The target is a cyclic nucleotide-binding domain-containing protein from Alphaproteobacteria.

Target sequence: MMNAIDMSVFARSAGTNVTFPAGATIFRQDDLPDNMYVVQSGTIEMIINGKVVDLCGPKEAFGFLSVIDGEPRTATARAREASEVSVIDPQRFRFMVSEIPHFAEYIMSAMAHRIRGMKEAI

Starting minibinder: SSIYVRQEAELVRKISALIAELKGLGKEEFAQALKEALGNLIKTFKKAKADGDVAMMKKVVDKLKVGHSFVRDMVKKAAAE

Predicted structure:
């Protein structure tokens, strides 16, 4: 249950679940730091300067960079289709990274996937 | 520092009860992960207290407050299933 796949299920249990209709913006590039998110269904576009640079599908995390480093959002997150996400506030994020087994590895894997996705889009 | 000792004891009691409830609701793997996290926080608190490290005692109590809210929400969701 505490494997990489189970971390998205753990996040669903630990967070607040919210739906976004197709085309809805979750946060904008340069917004102040706020929550991180885990996709439960649908597809989220990551957009930098108007260009889609990555897609996040079910079980994938996004929005954690600004929670980690305290810097403004590097990208806009927009629902490509009707989507459900789990919302995790910064305090719970920090608790999960420090105290819940395998959650830090899950986030590191999300960072690796983000980097590979950006390389392929360029 | 006696405030943090009292707070730690109360939060540990509450979280332990919630973890047991979560296990009874069929979330045994979640309960086990949370039990391990709680155990580590208890150990950290005991060391901080022995060392007179009030800042670390406060840090652990703050984490326990987040953990309590966290596990309570998990129990609510599991019970609604």
């Amino acid at each position: 249950m505490m494997n990489a796949i189970d971390m998205s299920v753990f996040a669903r249990s630990a967070g607040t679940n919210v739906t976004f209709p197709a085309g809805a913006t979750i946060f904008r590039q340069d917004d102040l730091p706020d929550n991180m998110y885990v996709v439960q269904s649908g597809t989220i576009e990551m957009i930098i300067n108007g260009k889609v640079v990555d897609l996040c599908g079910p079980k994938e995390a996004f929005g954690f960079l600004s929670v980690i480093d305290g810097e403004p959002r590097t990208a806009t997150a927009r629902a490509r289709e009707a989507s459900e996400v789990s919302v995790i506030d910064p305090q719970r994020f920090r608790f999960m990274v420090s105290e819940i087994p395998h959650f830090a590895e899950y986030i590191m894997s999300a960072m690796a996937h983000r980097i590979r996705g950006m390389k392929e889009a360029i | 520092s006696s405030i943090y000792v009292r707070q730690e004891a109360e939060l540990v009691r509450k979280i332990s009860a919630l973890i047991a409830e979560l296990k009874g609701l069929g979330k045994e793997e979640f309960a086990q992960a949370l039990k391990e996290a709680l155990g580590n926080l208890i150990k950290t608190f005991k060391k901080a207290k022995a060392d007179g490290d009030v800042a670390m005692m406060k840090k652990v109590v703050d984490k326990l407050k987040v953990g309590h809210s966290f596990v309570r929400d998990m129990v609510k969701k599991a019970a609604a299933e």

Every structure and outcome here is a computational prediction, and none comes from an assay.

The first mutant, with alanine in place of the binder's Lys63 and leucine in place of its Val66, is predicted to be very harmful. In the starting design, these helix 3 residues both lie against target Phe95. Lys63 also forms a salt bridge with target Glu99, while Val66 meets target Gln91 and Arg92. The mutant cannot be placed reliably on the target. Losing the charge pair or crowding position 66 could each be responsible, and the starting design remains the incumbent, the best so far.

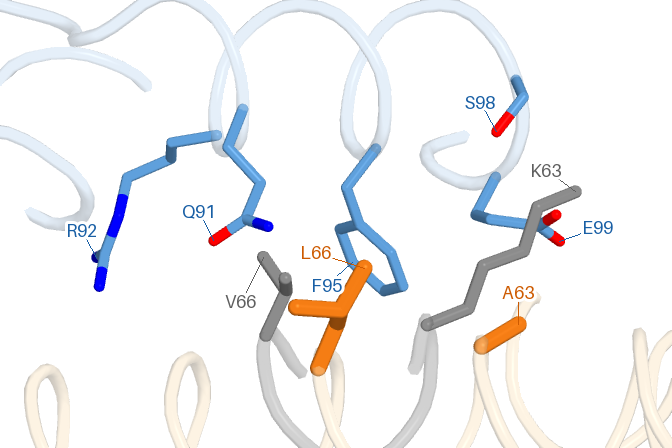
Alanine in place of Lys63 and leucine in place of Val66, with old side chains gray, new ones orange, and target residues including Arg92, Phe95 and Glu99 blue. Each close-up shows one of several predicted models, with close polar atoms joined by dashes; a bond that most other predictions lack is treated as absent in the text.

Aspartate in place of Phe30, together with glutamate in place of Phe70, is computed to be strongly unfavorable. Phe30, on helix 2, normally covers target Val9 and Phe10. Phe70, on helix 3, nestles among target Phe10, Ala14, Arg92, Phe95, Met96 and Ile100. Again no dependable complex emerges, probably because burying carboxylates against a mostly nonpolar surface is costly.

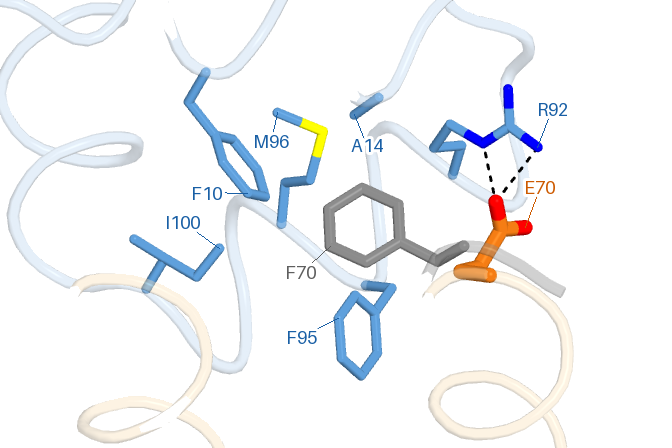
Glutamate in place of Phe70, among target Phe10, Phe95, Met96 and Ile100.

Combining leucine in place of Asp73 with arginine in place of Lys77, both on helix 3, is predicted to be very harmful. Asp73 forms a salt bridge with target Arg92, which leucine only grazes. Lys77 hydrogen-bonds to the backbone of target Arg12, Ser13 and Gly15, whereas arginine loses the link to Ser13. Both losses may matter, and this pairing cannot separate them.

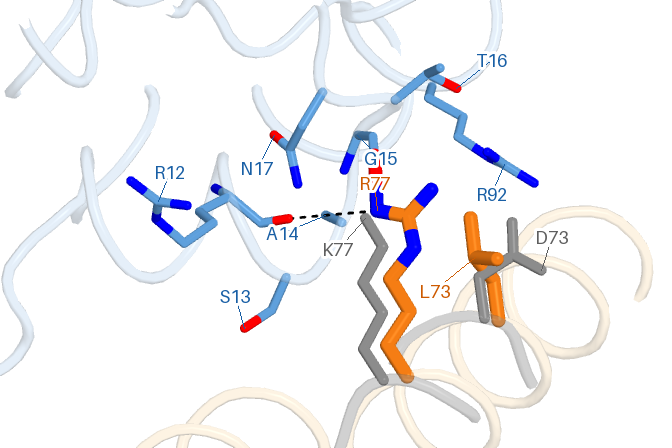
Leucine in place of Asp73 and arginine in place of Lys77, with target Arg12, Ser13, Gly15 and Arg92.

Asparagine in place of Met74, also on helix 3, is computed to be unfavorable. Methionine rests on target Phe10 and Ser13, but the shorter, polar asparagine leaves Phe10 and merely brushes target Ser13, Ala14 and Arg92. The position seems to need nonpolar reach.

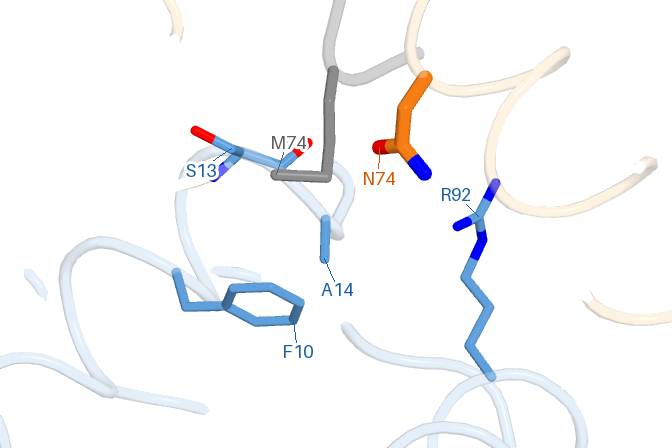
Asparagine in place of Met74, near target Phe10, Ser13, Ala14 and Arg92.

Histidine in place of Phe30 is predicted to be harmless, though no improvement on the incumbent. The new ring stays on target Phe10, gives up Val9 and hydrogen-bonds to target Ser13. The polar contact may offset the lost packing.

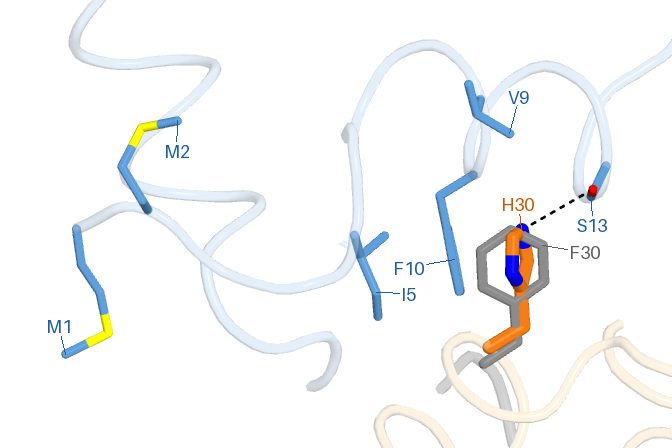
Histidine in place of Phe30, beside target Val9, Phe10 and Ser13.

Valine in place of Ala33, on helix 2, is computed to be favorable. Alanine touches target Met2, whereas valine reaches target Ile5 and Ile100, and binder Leu41 gains contact with target Phe95. A somewhat larger, branched side chain plausibly fills this nonpolar space better. This mutant becomes the incumbent.

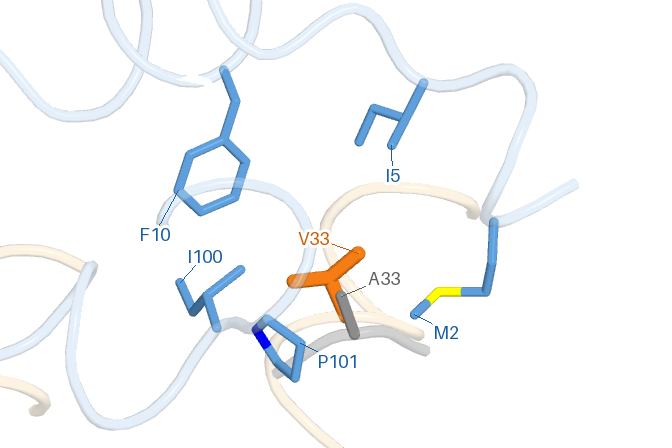
Valine in place of Ala33, with target Met2, Ile5 and Ile100.

Tyrosine in place of the new Val33, with arginine in place of Ala37, is predicted to be very harmful. Tyrosine keeps target Ile5 and Ile100, adds Met2 and hydrogen-bonds to target His102. One helical turn along, arginine lies against target Pro101, where alanine met Glu99. Meanwhile binder Leu41 loses target Phe95 and Glu99, and binder Lys63 also comes off Phe95. The added bulk may pry neighboring contacts apart even as it makes its own.

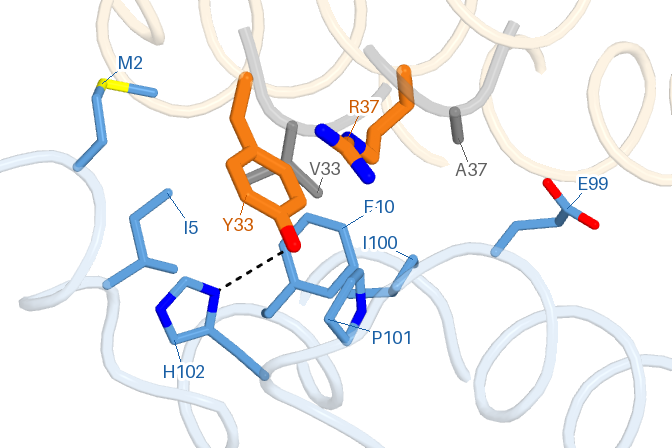
Tyrosine in place of Val33 and arginine in place of Ala37, near target Ile5, Glu99, Ile100, Pro101 and His102.

On helix 3, glutamine in place of Ser69 is computed to be unfavorable. Serine's hydrogen bond to target Arg92 gives way to a glancing contact, and binder Val66 also loses that arginine. A new hydrogen bond from binder Lys63 to target Ser98 evidently does not compensate. Glutamine is polar too, but may be too long for this geometry.

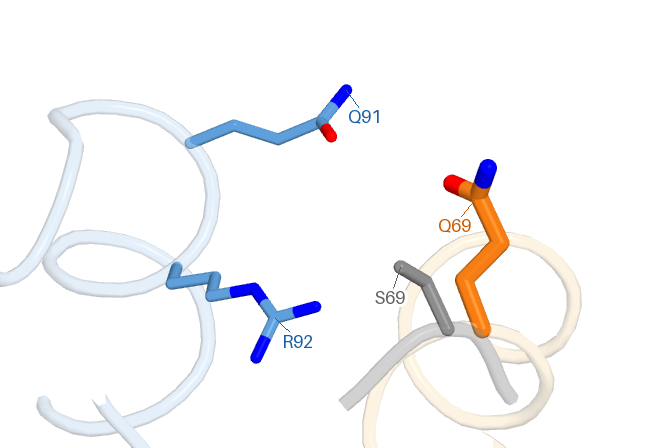
Glutamine in place of Ser69, beside target Gln91 and Arg92.

Arginine in place of Lys49, paired with methionine in place of Phe70, is predicted to be helpful. Position 49, on helix 2, has no persistent contact with the target before or after. Methionine meets the same target residues as the incumbent's phenylalanine: Phe10, Ala14, Arg92, Phe95 and Met96. Its flexible chain may fit them more comfortably, but the contacts do not explain the gain, and neither substitution is tested alone. Both join Val33 in the new incumbent.

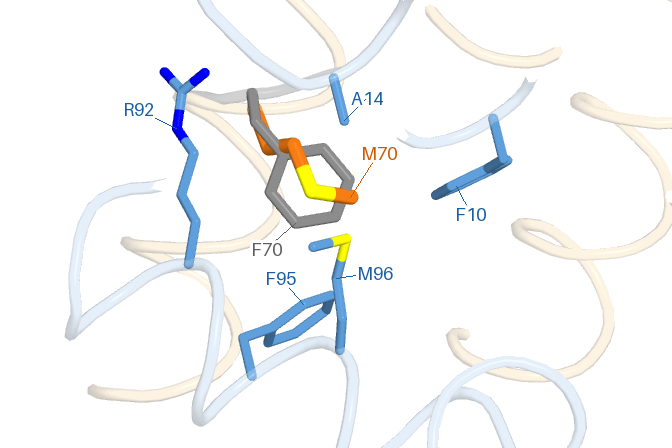
Methionine in place of Phe70, among target Phe10, Ala14, Arg92, Phe95 and Met96.

With isoleucine in place of Phe30 and phenylalanine in place of Val66, the effect is computed to be neutral. In this incumbent Phe30 spans target Ile5, Val9, Phe10 and Ser13, of which isoleucine retains Ile5 and Phe10. Phenylalanine at 66 keeps valine's target partners, Gln91, Arg92 and Phe95. The incumbent stands, but this tolerance of bulk suggests that losing Lys63 is the greater problem in the first mutant.

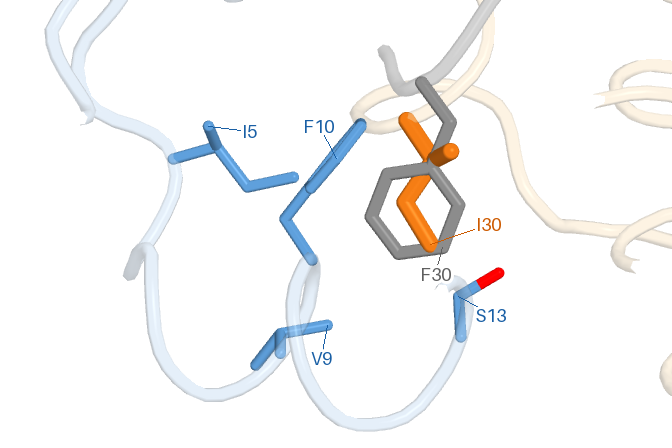
Isoleucine in place of Phe30, with target Ile5, Val9, Phe10 and Ser13.

Isoleucine in place of Phe30, now with threonine in place of Val33, is predicted to be harmless, and is not carried forward. Isoleucine again holds target Ile5 and Phe10. Val33, which in this incumbent touches target Met2 and Ile100, yields to a threonine against target Ile5, Phe10 and Pro101. Threonine shares valine's branched shape, which may matter more here than being wholly nonpolar.

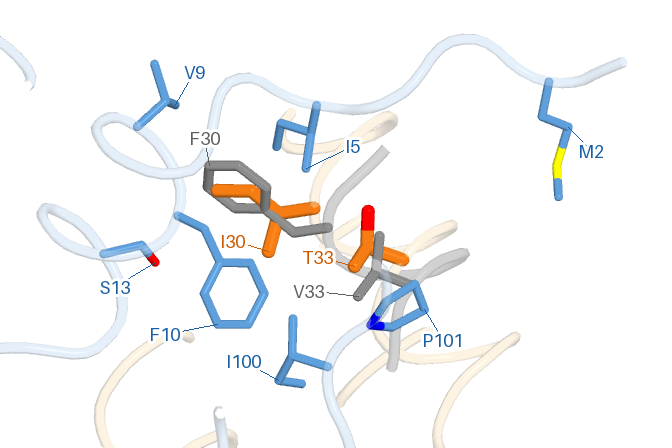
Isoleucine in place of Phe30 and threonine in place of Val33, near target Ile5, Phe10, Ile100 and Pro101.

Alanine in place of Leu34, on helix 2, is computed to be unfavorable. Leucine leans on target Phe10, while alanine makes no lasting contact. Binder Val33 shifts from target Met2 to Phe10, but apparently cannot replace the cover that leucine gives the ring.

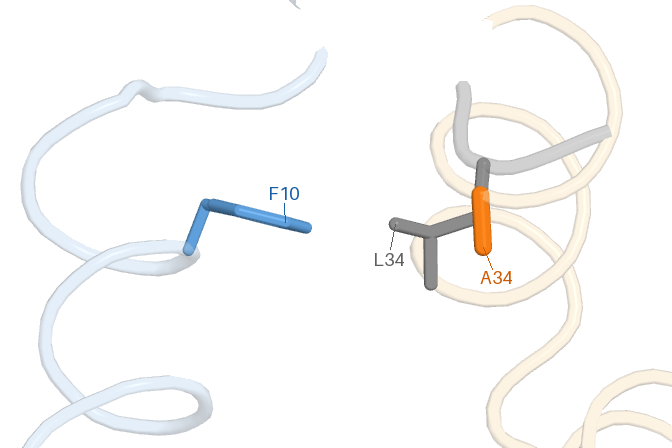
Alanine in place of Leu34, beside target Phe10.

For methionine in place of Glu36, the effect is computed to be neutral, so the incumbent stays. This helix 2 glutamate only skims target Met2, and methionine finds no steady partner. A nonpolar side chain presumably adds little when it has nothing to cover.

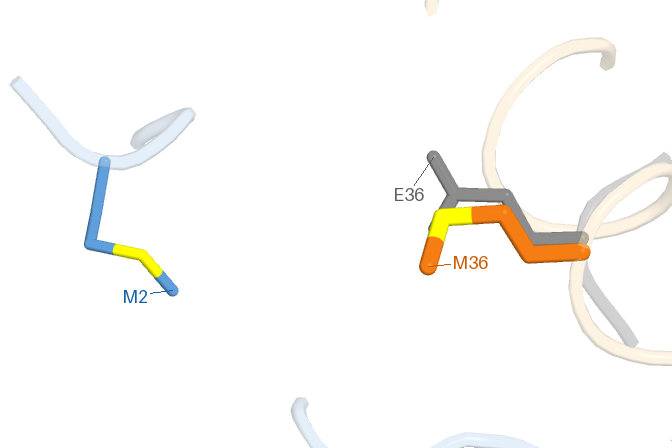
Methionine in place of Glu36, near target Met2.

Threonine in place of Val33, together with methionine in place of Gly67, is predicted to be harmless. Position 33 trades target Met2 and Ile100 for Pro101. On helix 3, methionine settles against target Phe95, which glycine hardly reaches. There appears to be room for it, but the pair brings no net gain and is not kept.

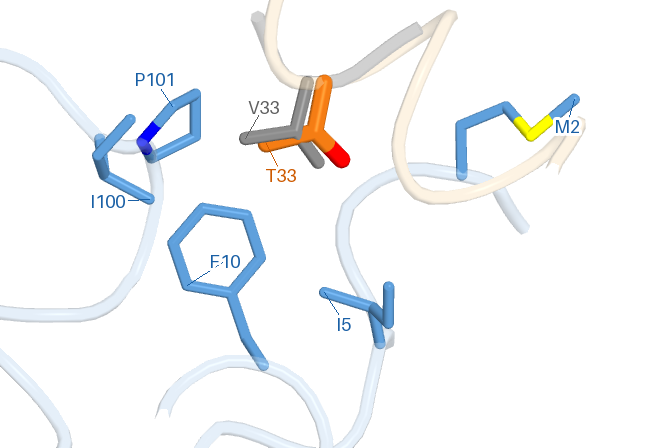
Threonine in place of Val33, with target Met2, Ile100 and Pro101.

On its own, isoleucine in place of Phe30 is computed to be neutral, leaving the incumbent unchanged. It keeps target Ile5 and Phe10 and releases Val9 and Ser13, while binder Val33 moves from target Met2 to Phe10. Along with the histidine mutant, this suggests that covering Phe10 matters more than which side chain does it.

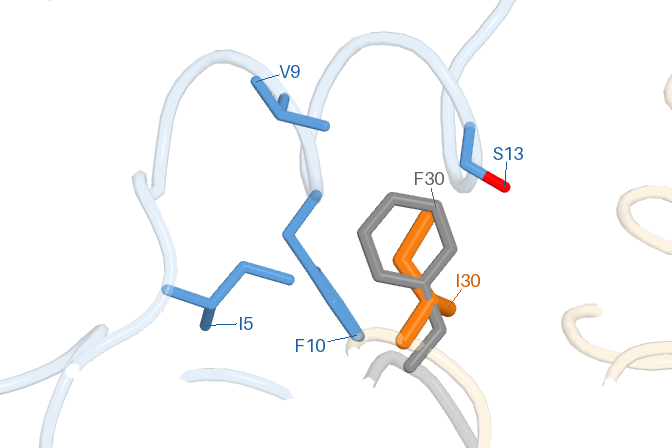
Isoleucine in place of Phe30, beside target Ile5, Val9, Phe10 and Ser13.

Leucine in place of Lys63, with histidine in place of Lys77, is predicted to be very harmful. No trustworthy bound arrangement is found. Leucine cannot form the salt bridge to target Glu99, and the shorter, mostly uncharged histidine is probably a poor partner for the backbone of target Arg12, Ser13 and Gly15. Their separate costs are unknown.

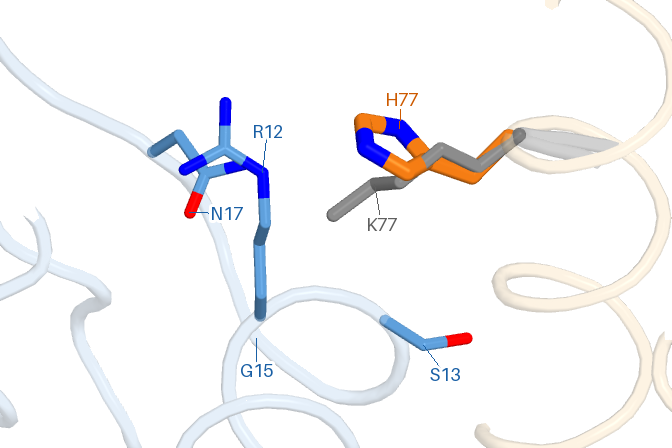
Histidine in place of Lys77, with the mutant overlaid on the incumbent's pose, near target Arg12, Ser13, Gly15 and Asn17.

The best design overall has valine in place of Ala33, arginine in place of Lys49 and methionine in place of Phe70. It is computed to be far more favorable than the start, with a confidently predicted interface.

Final sequence: SSIYVRQEAELVRKISALIAELKGLGKEEFAQVLKEALGNLIKTFKKARADGDVAMMKKVVDKLKVGHSMVRDMVKKAAAE

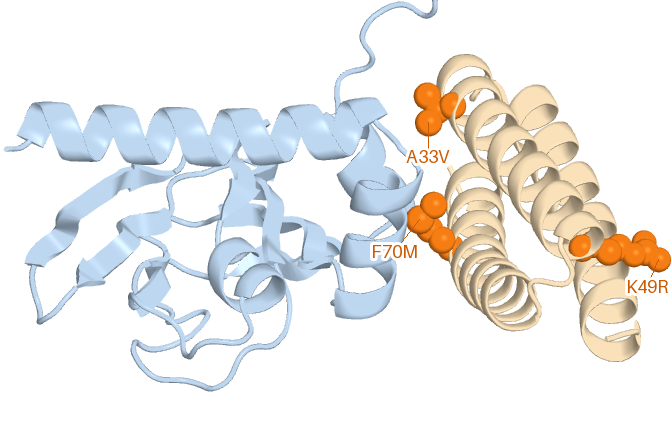
The whole final complex, with the target pale blue, the binder pale orange and the side chains that differ from the start as orange spheres.

The predictions favor a binder that covers target Phe10, Phe95 and their neighbors with nonpolar side chains. On the binder, that means methionine at 70 (tested only alongside Arg49), the reach of Leu34 and Met74, and a compact branched residue such as valine at 33. Around this core they favor keeping binder Lys63 against target Glu99, binder Ser69 and Asp73 against target Arg92, and binder Lys77 against the target backbone at Arg12, Ser13 and Gly15, although the evidence for the charged residues comes from paired substitutions.

Binder positions 30, 36, 66 and 67 tolerate some variation without predicted gain. The changes to avoid are acidic residues at 30 and 70 together, bulky ones at 33 and 37 together, shorter side chains at 34 or 74, and replacements that break the polar links around the core.